# Designing an antibody Fv against a DUF4351 domain-containing protein

The starting design is an antibody Fv set against a largely helical DUF4351 domain-containing protein from an unclassified Okeania.

Target: MSPEELEIVENRGIAMQDERGRIAYAEEQGEARGEAKGRLNQAIALVKLLIIQRFGEVSEDISSQIEGLPLADVEDLVKAFLSFNSLQDLESWLQERLI

Starting Fv: VH: QVQLQQSGPGLVKPSGTLSLTCAVSGASISSLAIWSWVRQSPGRGLEWIGGILNVGRIFYSPSLKSRVTMSVDQPKNQFSLHLTSVTAADTAVYYCARFTNIESYWGQGTLVTVSS VL: DIQLTQSPSSLSVSVGDRVTITCRASQAIEYRLAWYQQKPGKAPKLLLYAADQLQSGVPSRFSGSGSGTDFTLTISSLQPEDFATYYCQHINGYVFFGGGTKVEIK

This is the structural model for those sequences.
Amino acid sequence: MSPEELEIVENRGIAMQDERGRIAYAEEQGEARGEAKGRLNQAIALVKLLIIQRFGEVSEDISSQIEGLPLADVEDLVKAFLSFNSLQDLESWLQERLI
Amino acid sequence: QVQLQQSGPGLVKPSGTLSLTCAVSGASISSLAIWSWVRQSPGRGLEWIGGILNVGRIFYSPSLKSRVTMSVDQPKNQFSLHLTSVTAADTAVYYCARFTNIESYWGQGTLVTVSS
Amino acid sequence: DIQLTQSPSSLSVSVGDRVTITCRASQAIEYRLAWYQQKPGKAPKLLLYAADQLQSGVPSRFSGSGSGTDFTLTISSLQPEDFATYYCQHINGYVFFGGGTKVEIK
Repeated sequence: MSPEELEIVENRGIAMQDERGRIAYAEEQGEARGEAKGRLNQAIALVKLLIIQRFGEVSEDISSQIEGLPLADVEDLVKAFLSFNSLQDLESWLQERLI
Repeated sequence: QVQLQQSGPGLVKPSGTLSLTCAVSGASISSLAIWSWVRQSPGRGLEWIGGILNVGRIFYSPSLKSRVTMSVDQPKNQFSLHLTSVTAADTAVYYCARFTNIESYWGQGTLVTVSS
Repeated sequence: DIQLTQSPSSLSVSVGDRVTITCRASQAIEYRLAWYQQKPGKAPKLLLYAADQLQSGVPSRFSGSGSGTDFTLTISSLQPEDFATYYCQHINGYVFFGGGTKVEIK
């Protein structure tokens, strides 16, 4: 194998390793993002179930605003829910997120 | 689907009052949102004028507070802007908007020119 | 009283470029930041809310990050339709907009 042929083989090996590294990083980021979204969707589904069981159906507008909450706000909603006595308290809690 | 339709004159004399109305369809004005007026001078950024949270709680931009009044007409599902003592500096495109934590809906925009 | 400072005020870029726009709040605002896109003669369009939540129908090349005071909007590979002015926004009863970032074709 000539020096030129050896260099070509080595360069292809380096390029393949670089591509594998980029693919692995992208997969790791996609998996982490998927797990976080899955946790959020489950938290939203659970809090909506609790609200419906206790207070009945909510308007489409209120449901959409709950579904758009980030995880930290959903967790805070679950804590606040323990103190709610009506759907008005839910509406006030959501209103507070605009203040 | 929520739609915001603006109306009002596009020409106002200096020292006069700029008056605009936003008619809302597809949602109640009493629904949870900040019902706002925003303006934008030609080639400049967005300037929030004020907003109504709930039918009774109103926030005004500190820089405009002395000249601005906003109100709600619940039966007509509308909200309005009045800006007094206008000058050429108030020439802008005026938008009404609905802001929630997850959505925004905007009116079509009204160019208001302050000129003699 | 909260001020949102965007940078840069403008940038000149090519299709396919990675674009990064920053928004700095004068005090901590948690995750409560939105990003808007505005094209000439049109009302602003919401892209992201809560710092990193993509609005329905917004392409995945748009992403957001940050919390507290420092926030970033990223366009991973600029498309021709992405030439626009971008604004950050915060709401706490009052509504605050950043000064805007104009993204122009090189």

All structures and binding changes here are computational predictions, not measurements. H: and L: mark the binder's heavy and light chains, target residues have no prefix, and numbering is sequential along each chain.

CDR-H3 lies along the target helix from D61 to G68, with H:R98 salt-bridged to D61. H:L32, H:I34, H:L53 and L:I91 gather around L98, near the target's C-terminus, and L:A50 rests on P70. Each round starts from the baseline, the best design so far.

## Round 1: L to I at H:32, F to L at H:99, I to T at H:102

H:L32 packs against Q65, L94, Q95 and L98, and its backbone hydrogen-bonds to Q65. H:F99 has no steady contact, while H:I102 touches S64 and G68. When these changes are applied, binding should strengthen greatly, and all are kept.

H:I32 retains the backbone bond and packs on E91, L94 and Q95. H:L99 stays off the target, and H:T102 touches only G68. New hydrogen bonds join H:N101 to the R97 backbone and H:E103 to S64, suggesting a better-seated CDR-H3.

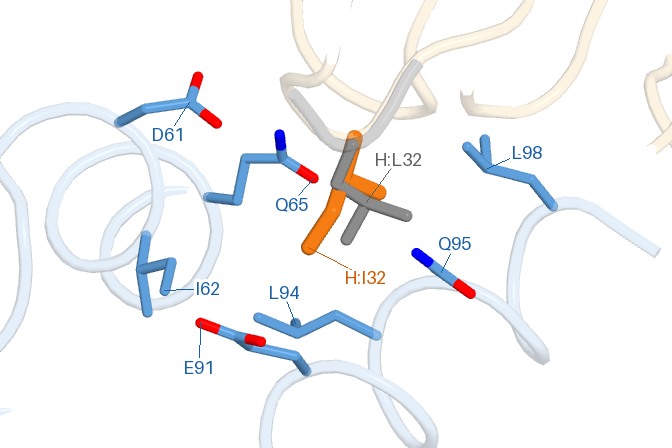
L to I at H:32 near Q65, E91, L94 and Q95, with the old side chain gray, the new one orange and the target blue. The close-ups each come from a single predicted structure, whose polar contacts are dashed; the text follows the consensus of the predictions, so the two can differ.

## Round 2: I to V at H:34, R to S at H:98, G to D at L:93

H:I34 packs against L98, H:R98 pairs with D61, and L:G93 hydrogen-bonds to L98 backbone to backbone. This combination is modeled next, and it appears to impair binding severely.

No reliable pose emerges. Serine cannot keep the salt bridge, and aspartate may crowd the backbone bond, but their effects cannot be separated.

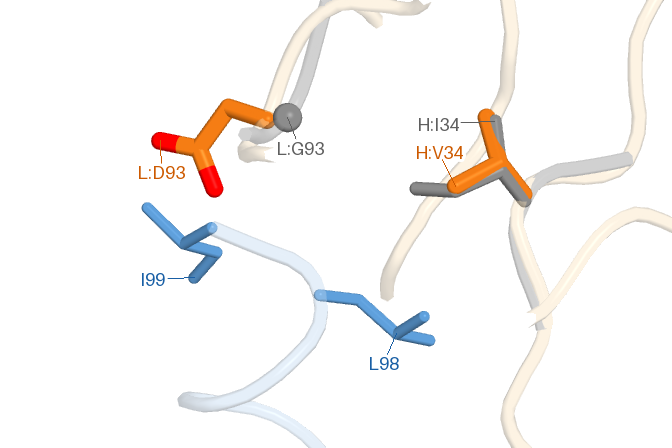
G to D at L:93 and I to V at H:34, overlaid on the earlier pose near L98 and I99.

## Round 3: I to L at H:32

H:I32 touches E91, L94 and Q95 and bonds to Q65. The variant assessed here restores leucine, and its predicted binding is far weaker than the baseline's.

Leucine keeps the backbone bond but trades E91 for L98, and H:I34 loses its L98 contact. This isolated reversal supports isoleucine's role in round 1, perhaps because branching near the backbone fits better.

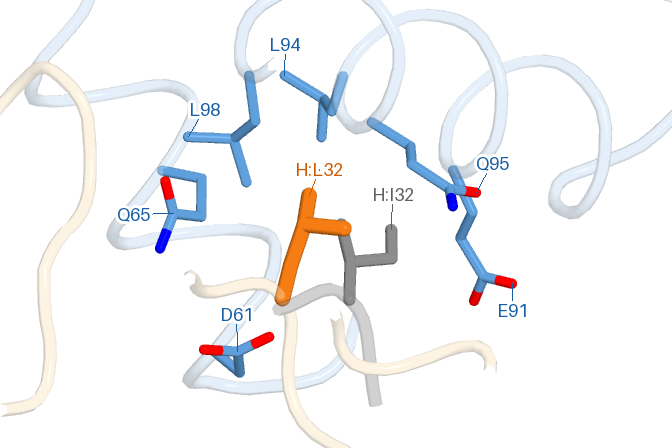
I to L at H:32 near Q65, E91, L94, Q95 and L98.

## Round 4: S to H at H:31, T to N at H:102

H:S31 grazes D61, and H:T102 sits against G68. With both replaced, binding should strengthen, and the pair joins the baseline.

H:H31 packs against D61. H:N102 keeps G68 and hydrogen-bonds to the S64 backbone, plausibly because its amide reaches farther than threonine's hydroxyl. L:Q53 also gains a bond to K37. Either change could account for the gain.

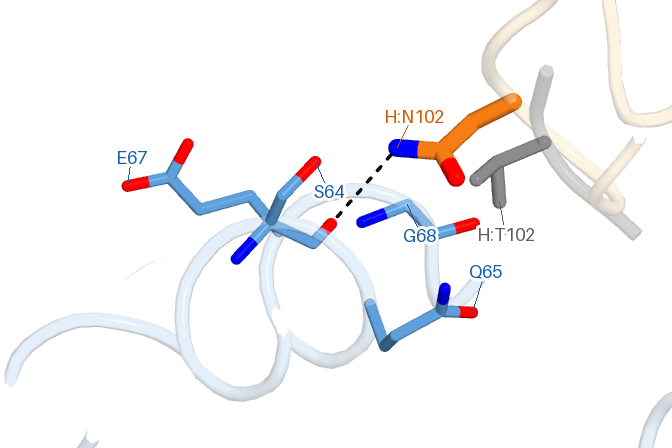
T to N at H:102 beside S64, Q65, E67 and G68.

## Round 5: N to I at H:101, N to T at H:102

H:N101 bonds to the R97 backbone, while H:N102 bonds to the S64 backbone and touches G68. Modeled together, the replacements appear to impair binding sharply.

H:I101 packs on R97 and L98, and H:T102 on G68. Both backbone bonds disappear, as do those from H:N54 to Q95 and L:Q53 to K37. Fresh contacts, L:Y49 to the G68 backbone and L:Q53 to P70, apparently cannot compensate.

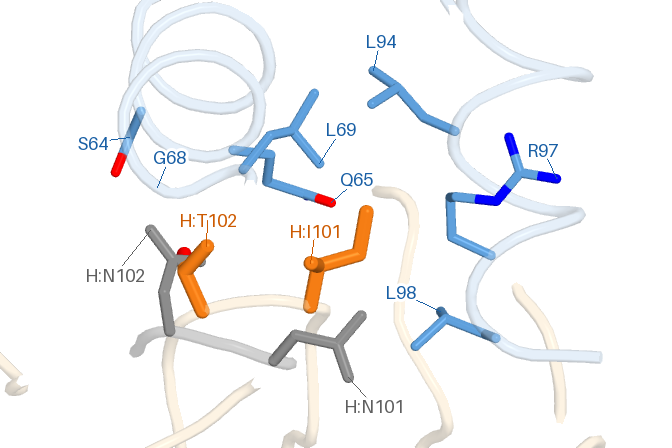
N to I at H:101 and N to T at H:102 near S64, G68, R97 and L98.

## Round 6: N to I at H:101, Y to G at L:94

H:N101 holds the R97 backbone, and L:Y94 has no steady contact. This variant's predicted binding falls far below the baseline's.

H:I101 moves onto G68 and L69, and L:G94 brushes I99. The L:G93 backbone bond slips from L98 to I99, which H:F59 and L:I91 now touch, and the H:E103–S64 and L:Q53–K37 bonds vanish. The tyrosine may have been bracing CDR-L3.

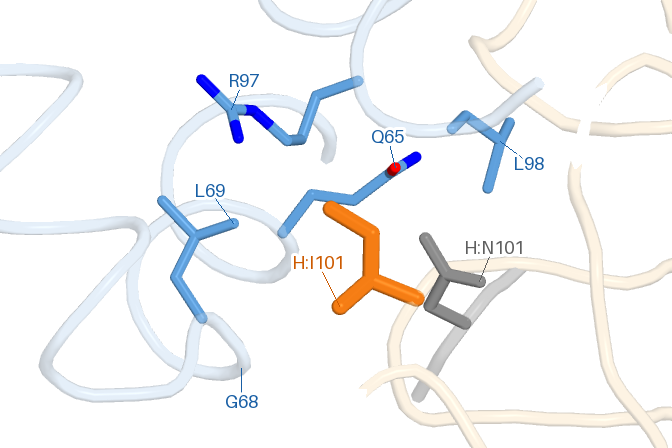
N to I at H:101 near G68, L69, R97 and L98.

## Round 7: I to L at H:34, N to I at H:101, N to T at H:102

H:I34 now only skims L98, while the asparagines bond to the R97 and S64 backbones. When these changes are applied, binding should weaken greatly.

H:L34 also skims L98, H:I101 packs on R97, and H:T102 on G68. The L:Q53–K37 bond is lost. As in round 5, removing both amides is the likely cost.

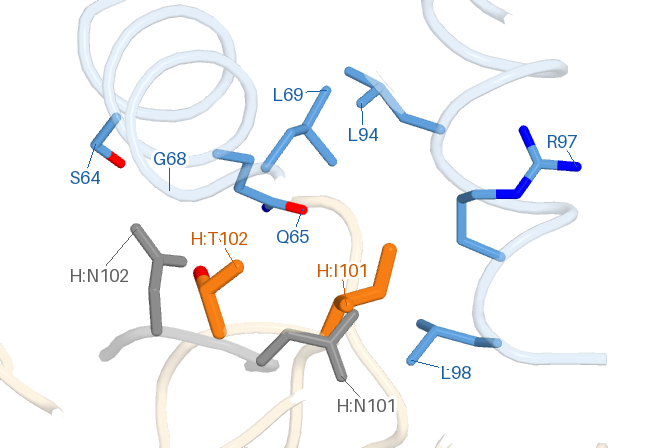
N to I at H:101 and N to T at H:102 beside S64, G68 and R97.

## Round 8: I to L at H:34

H:I34 makes only glancing contact with L98. Leucine is modeled here alone, and it appears to leave binding about the same, so the baseline stands.

Its contact is equally faint, which suggests it contributed little to round 7's drop.

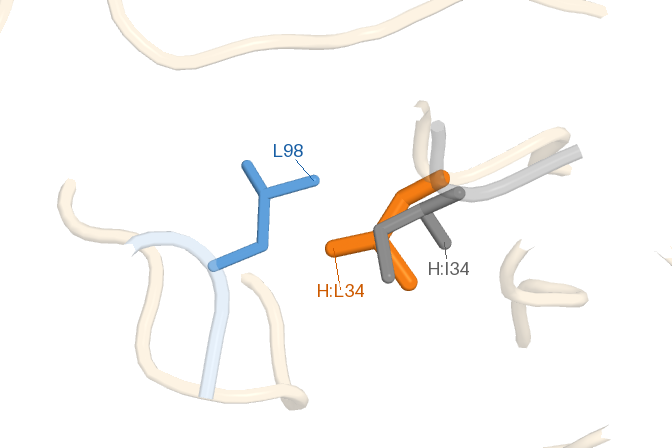
I to L at H:34 next to L98.

## Round 9: H to S at H:31, G to D at H:56, N to I at H:101

H:H31 packs against D61, H:G56 has no steady contact, and H:N101 bonds to R97. This variant's predicted binding is on par with the baseline's, and it is not adopted.

H:S31 grazes D61, H:D56 stays clear, H:I101 packs on L69 and L98, and the H:N54–Q95 bond is lost. Isoleucine is therefore tolerable in some settings, here with H:N102 and L:Y94 intact. The contacts do not explain what offsets the losses.

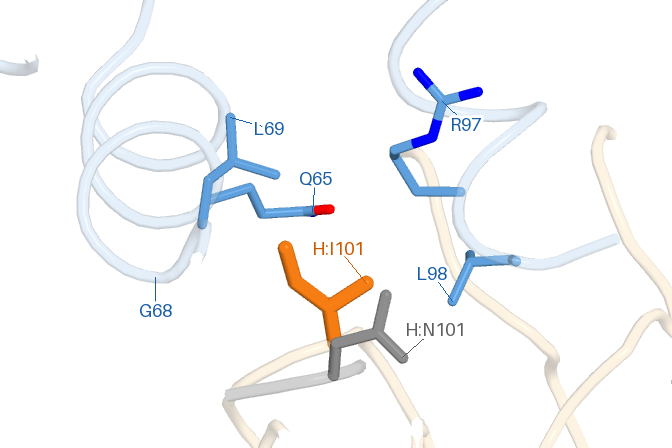
N to I at H:101 near Q65, L69, R97 and L98.

## Round 10: Y to V at L:31

L:Y31 packs against P70 and hydrogen-bonds to D73. When valine is substituted, binding should strengthen, and the change carries forward.

L:V31 keeps P70 but gives up the bond, and L:E30 comes near the like-charged D73. These contacts do not explain the gain. The smaller side chain may make room for L:R32, which salt-bridges D73 in the new baseline.

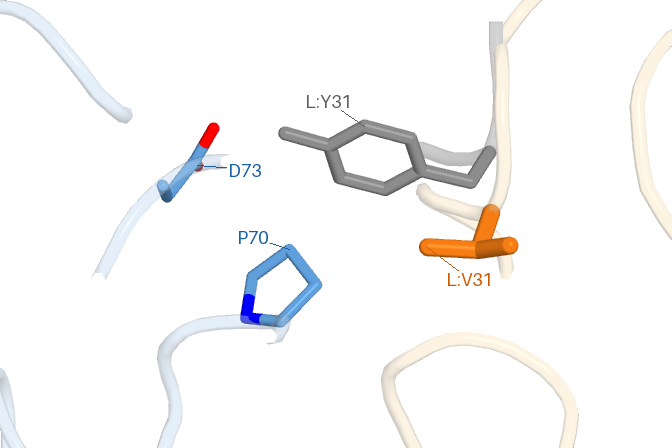
Y to V at L:31 beside P70 and D73.

## Round 11: L to Y at H:53, R to L at L:32, Y to R at L:49

H:L53 packs against Q95, L98 and I99, L:R32 pairs with D73, and the framework residue L:Y49 covers G68. As modeled, this set appears to impair binding severely.

The complex has no dependable pose. The lost salt bridge, extra bulk near L98 and a new charge over G68 are all possible causes.

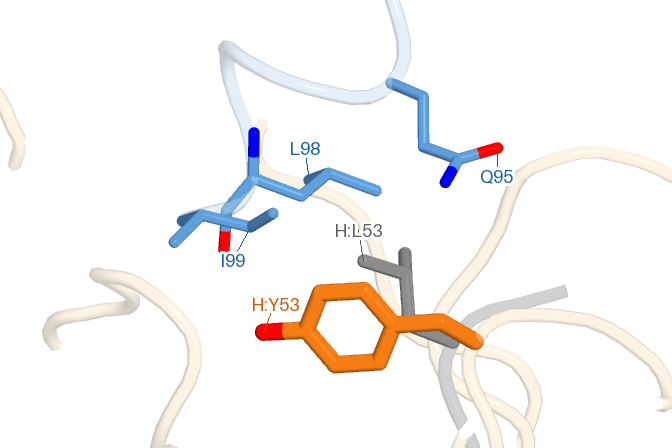
L to Y at H:53, overlaid on the earlier pose near Q95, L98 and I99.

## Round 12: N to E at H:102, E to T at H:103

H:N102 bonds to the S64 backbone and touches G68. H:E103 bonds to S64 and Q65, though close to the acidic D61. The double variant's predicted binding is far weaker than the baseline's.

Its placement is uncertain. Glutamate cannot donate a hydrogen bond as asparagine does, and threonine may be too short for H:E103's partners.

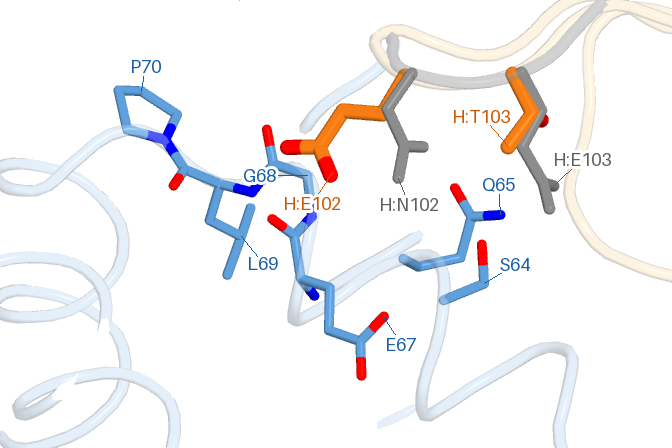
N to E at H:102 and E to T at H:103, overlaid on the earlier pose near S64, Q65 and G68.

## Round 13: R to L at H:57, R to E at L:32

H:R57 rests on I99, and L:R32 pairs with D73. When both arginines are replaced, binding should weaken greatly.

The Fv adopts a different pose, with H:L57 on V78, F81 and L82, and L:E32 on the target's L49. Repulsion between glutamate and D73 may disfavor the original site.

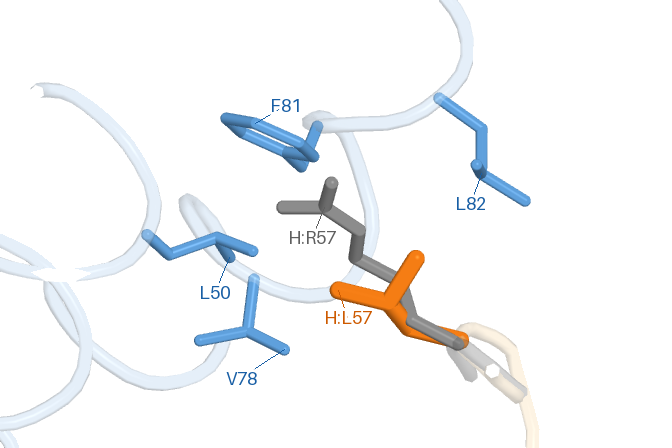
R to L at H:57 near V78, F81 and L82, with the old binder overlaid on the new pose.

## Round 14: H to T at H:31, N to F at H:101

H:H31 touches D61, and H:N101 bonds to the R97 backbone. The modeled pair appears to impair binding.

H:T31 still touches D61. H:F101 spreads over Q65, G68, L69 and R97 without the hydrogen bond, and H:I32 loses L94. The ring may be displacing its neighbors.

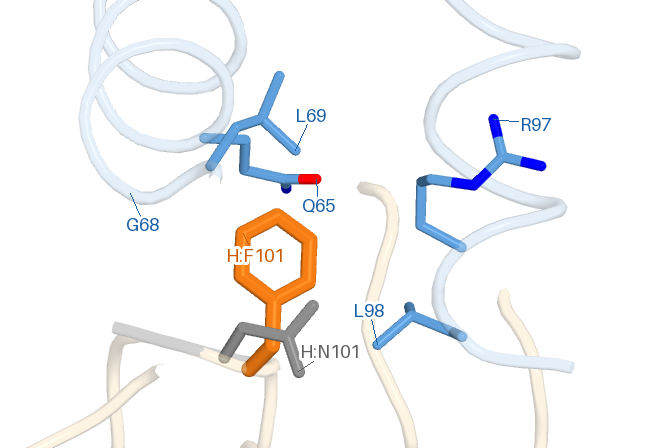
N to F at H:101 among Q65, G68, L69 and R97.

## Round 15: R to W at L:32, Y to L at L:49, I to W at L:91

L:R32 pairs with D73, L:Y49 covers G68, and L:I91 packs against L98. Predicted binding for this variant is far weaker than the baseline's.

No trustworthy pose is found. The salt bridge cannot form, and the tryptophans may overfill the interface.

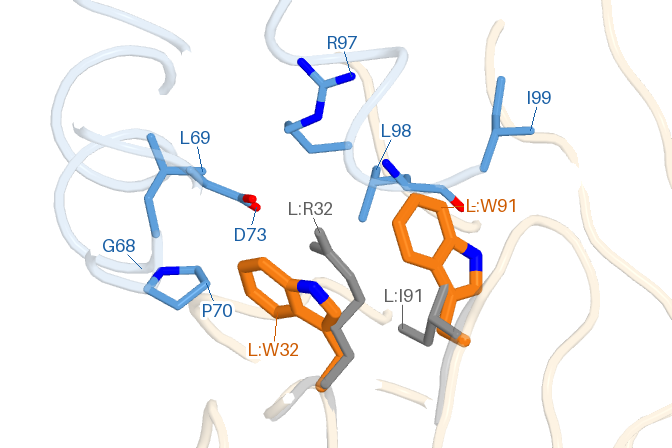
R to W at L:32 and I to W at L:91, overlaid on the earlier pose near D73, R97 and L98.

## The final design and what the target wants

The best design is round 10's, with a confidently modeled interface and far stronger predicted binding than the start. It carries H:H31, H:I32, H:L99, H:N102 and L:V31.

Final Fv: VH: QVQLQQSGPGLVKPSGTLSLTCAVSGASISHIAIWSWVRQSPGRGLEWIGGILNVGRIFYSPSLKSRVTMSVDQPKNQFSLHLTSVTAADTAVYYCARLTNNESYWGQGTLVTVSS VL: DIQLTQSPSSLSVSVGDRVTITCRASQAIEVRLAWYQQKPGKAPKLLLYAADQLQSGVPSRFSGSGSGTDFTLTISSLQPEDFATYYCQHINGYVFFGGGTKVEIK

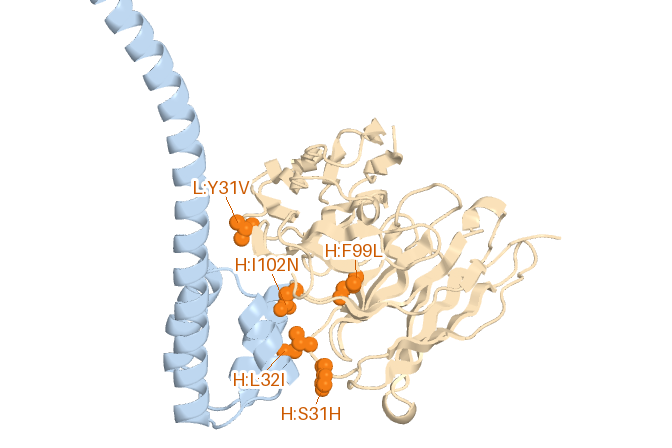
The final complex, with the target pale blue, the binder pale orange and side chains that differ from the start as orange spheres.

The predictions favor aliphatic packing around L94 to I99 and polar contacts along D61 to G68. Single changes give the clearest guidance: isoleucine over leucine at H:32, valine over tyrosine at L:31 against P70, and either isoleucine or leucine at H:34.

Evidence from combined changes is less certain. It favors arginines at H:98 and L:32 facing D61 and D73, asparagine at H:102 for the S64 backbone, glutamate at H:103 for S64 and Q65, and H:L53, L:I91 and L:G93 around L98. Histidine suits H:31, and asparagine is the safer choice at H:101, though isoleucine is tolerated in one setting.

The predictions argue against removing both CDR-H3 asparagines, placing an acid at L:32, adding bulky aromatics around L98, or assuming that a residue without steady contact, such as L:Y94, is free to change.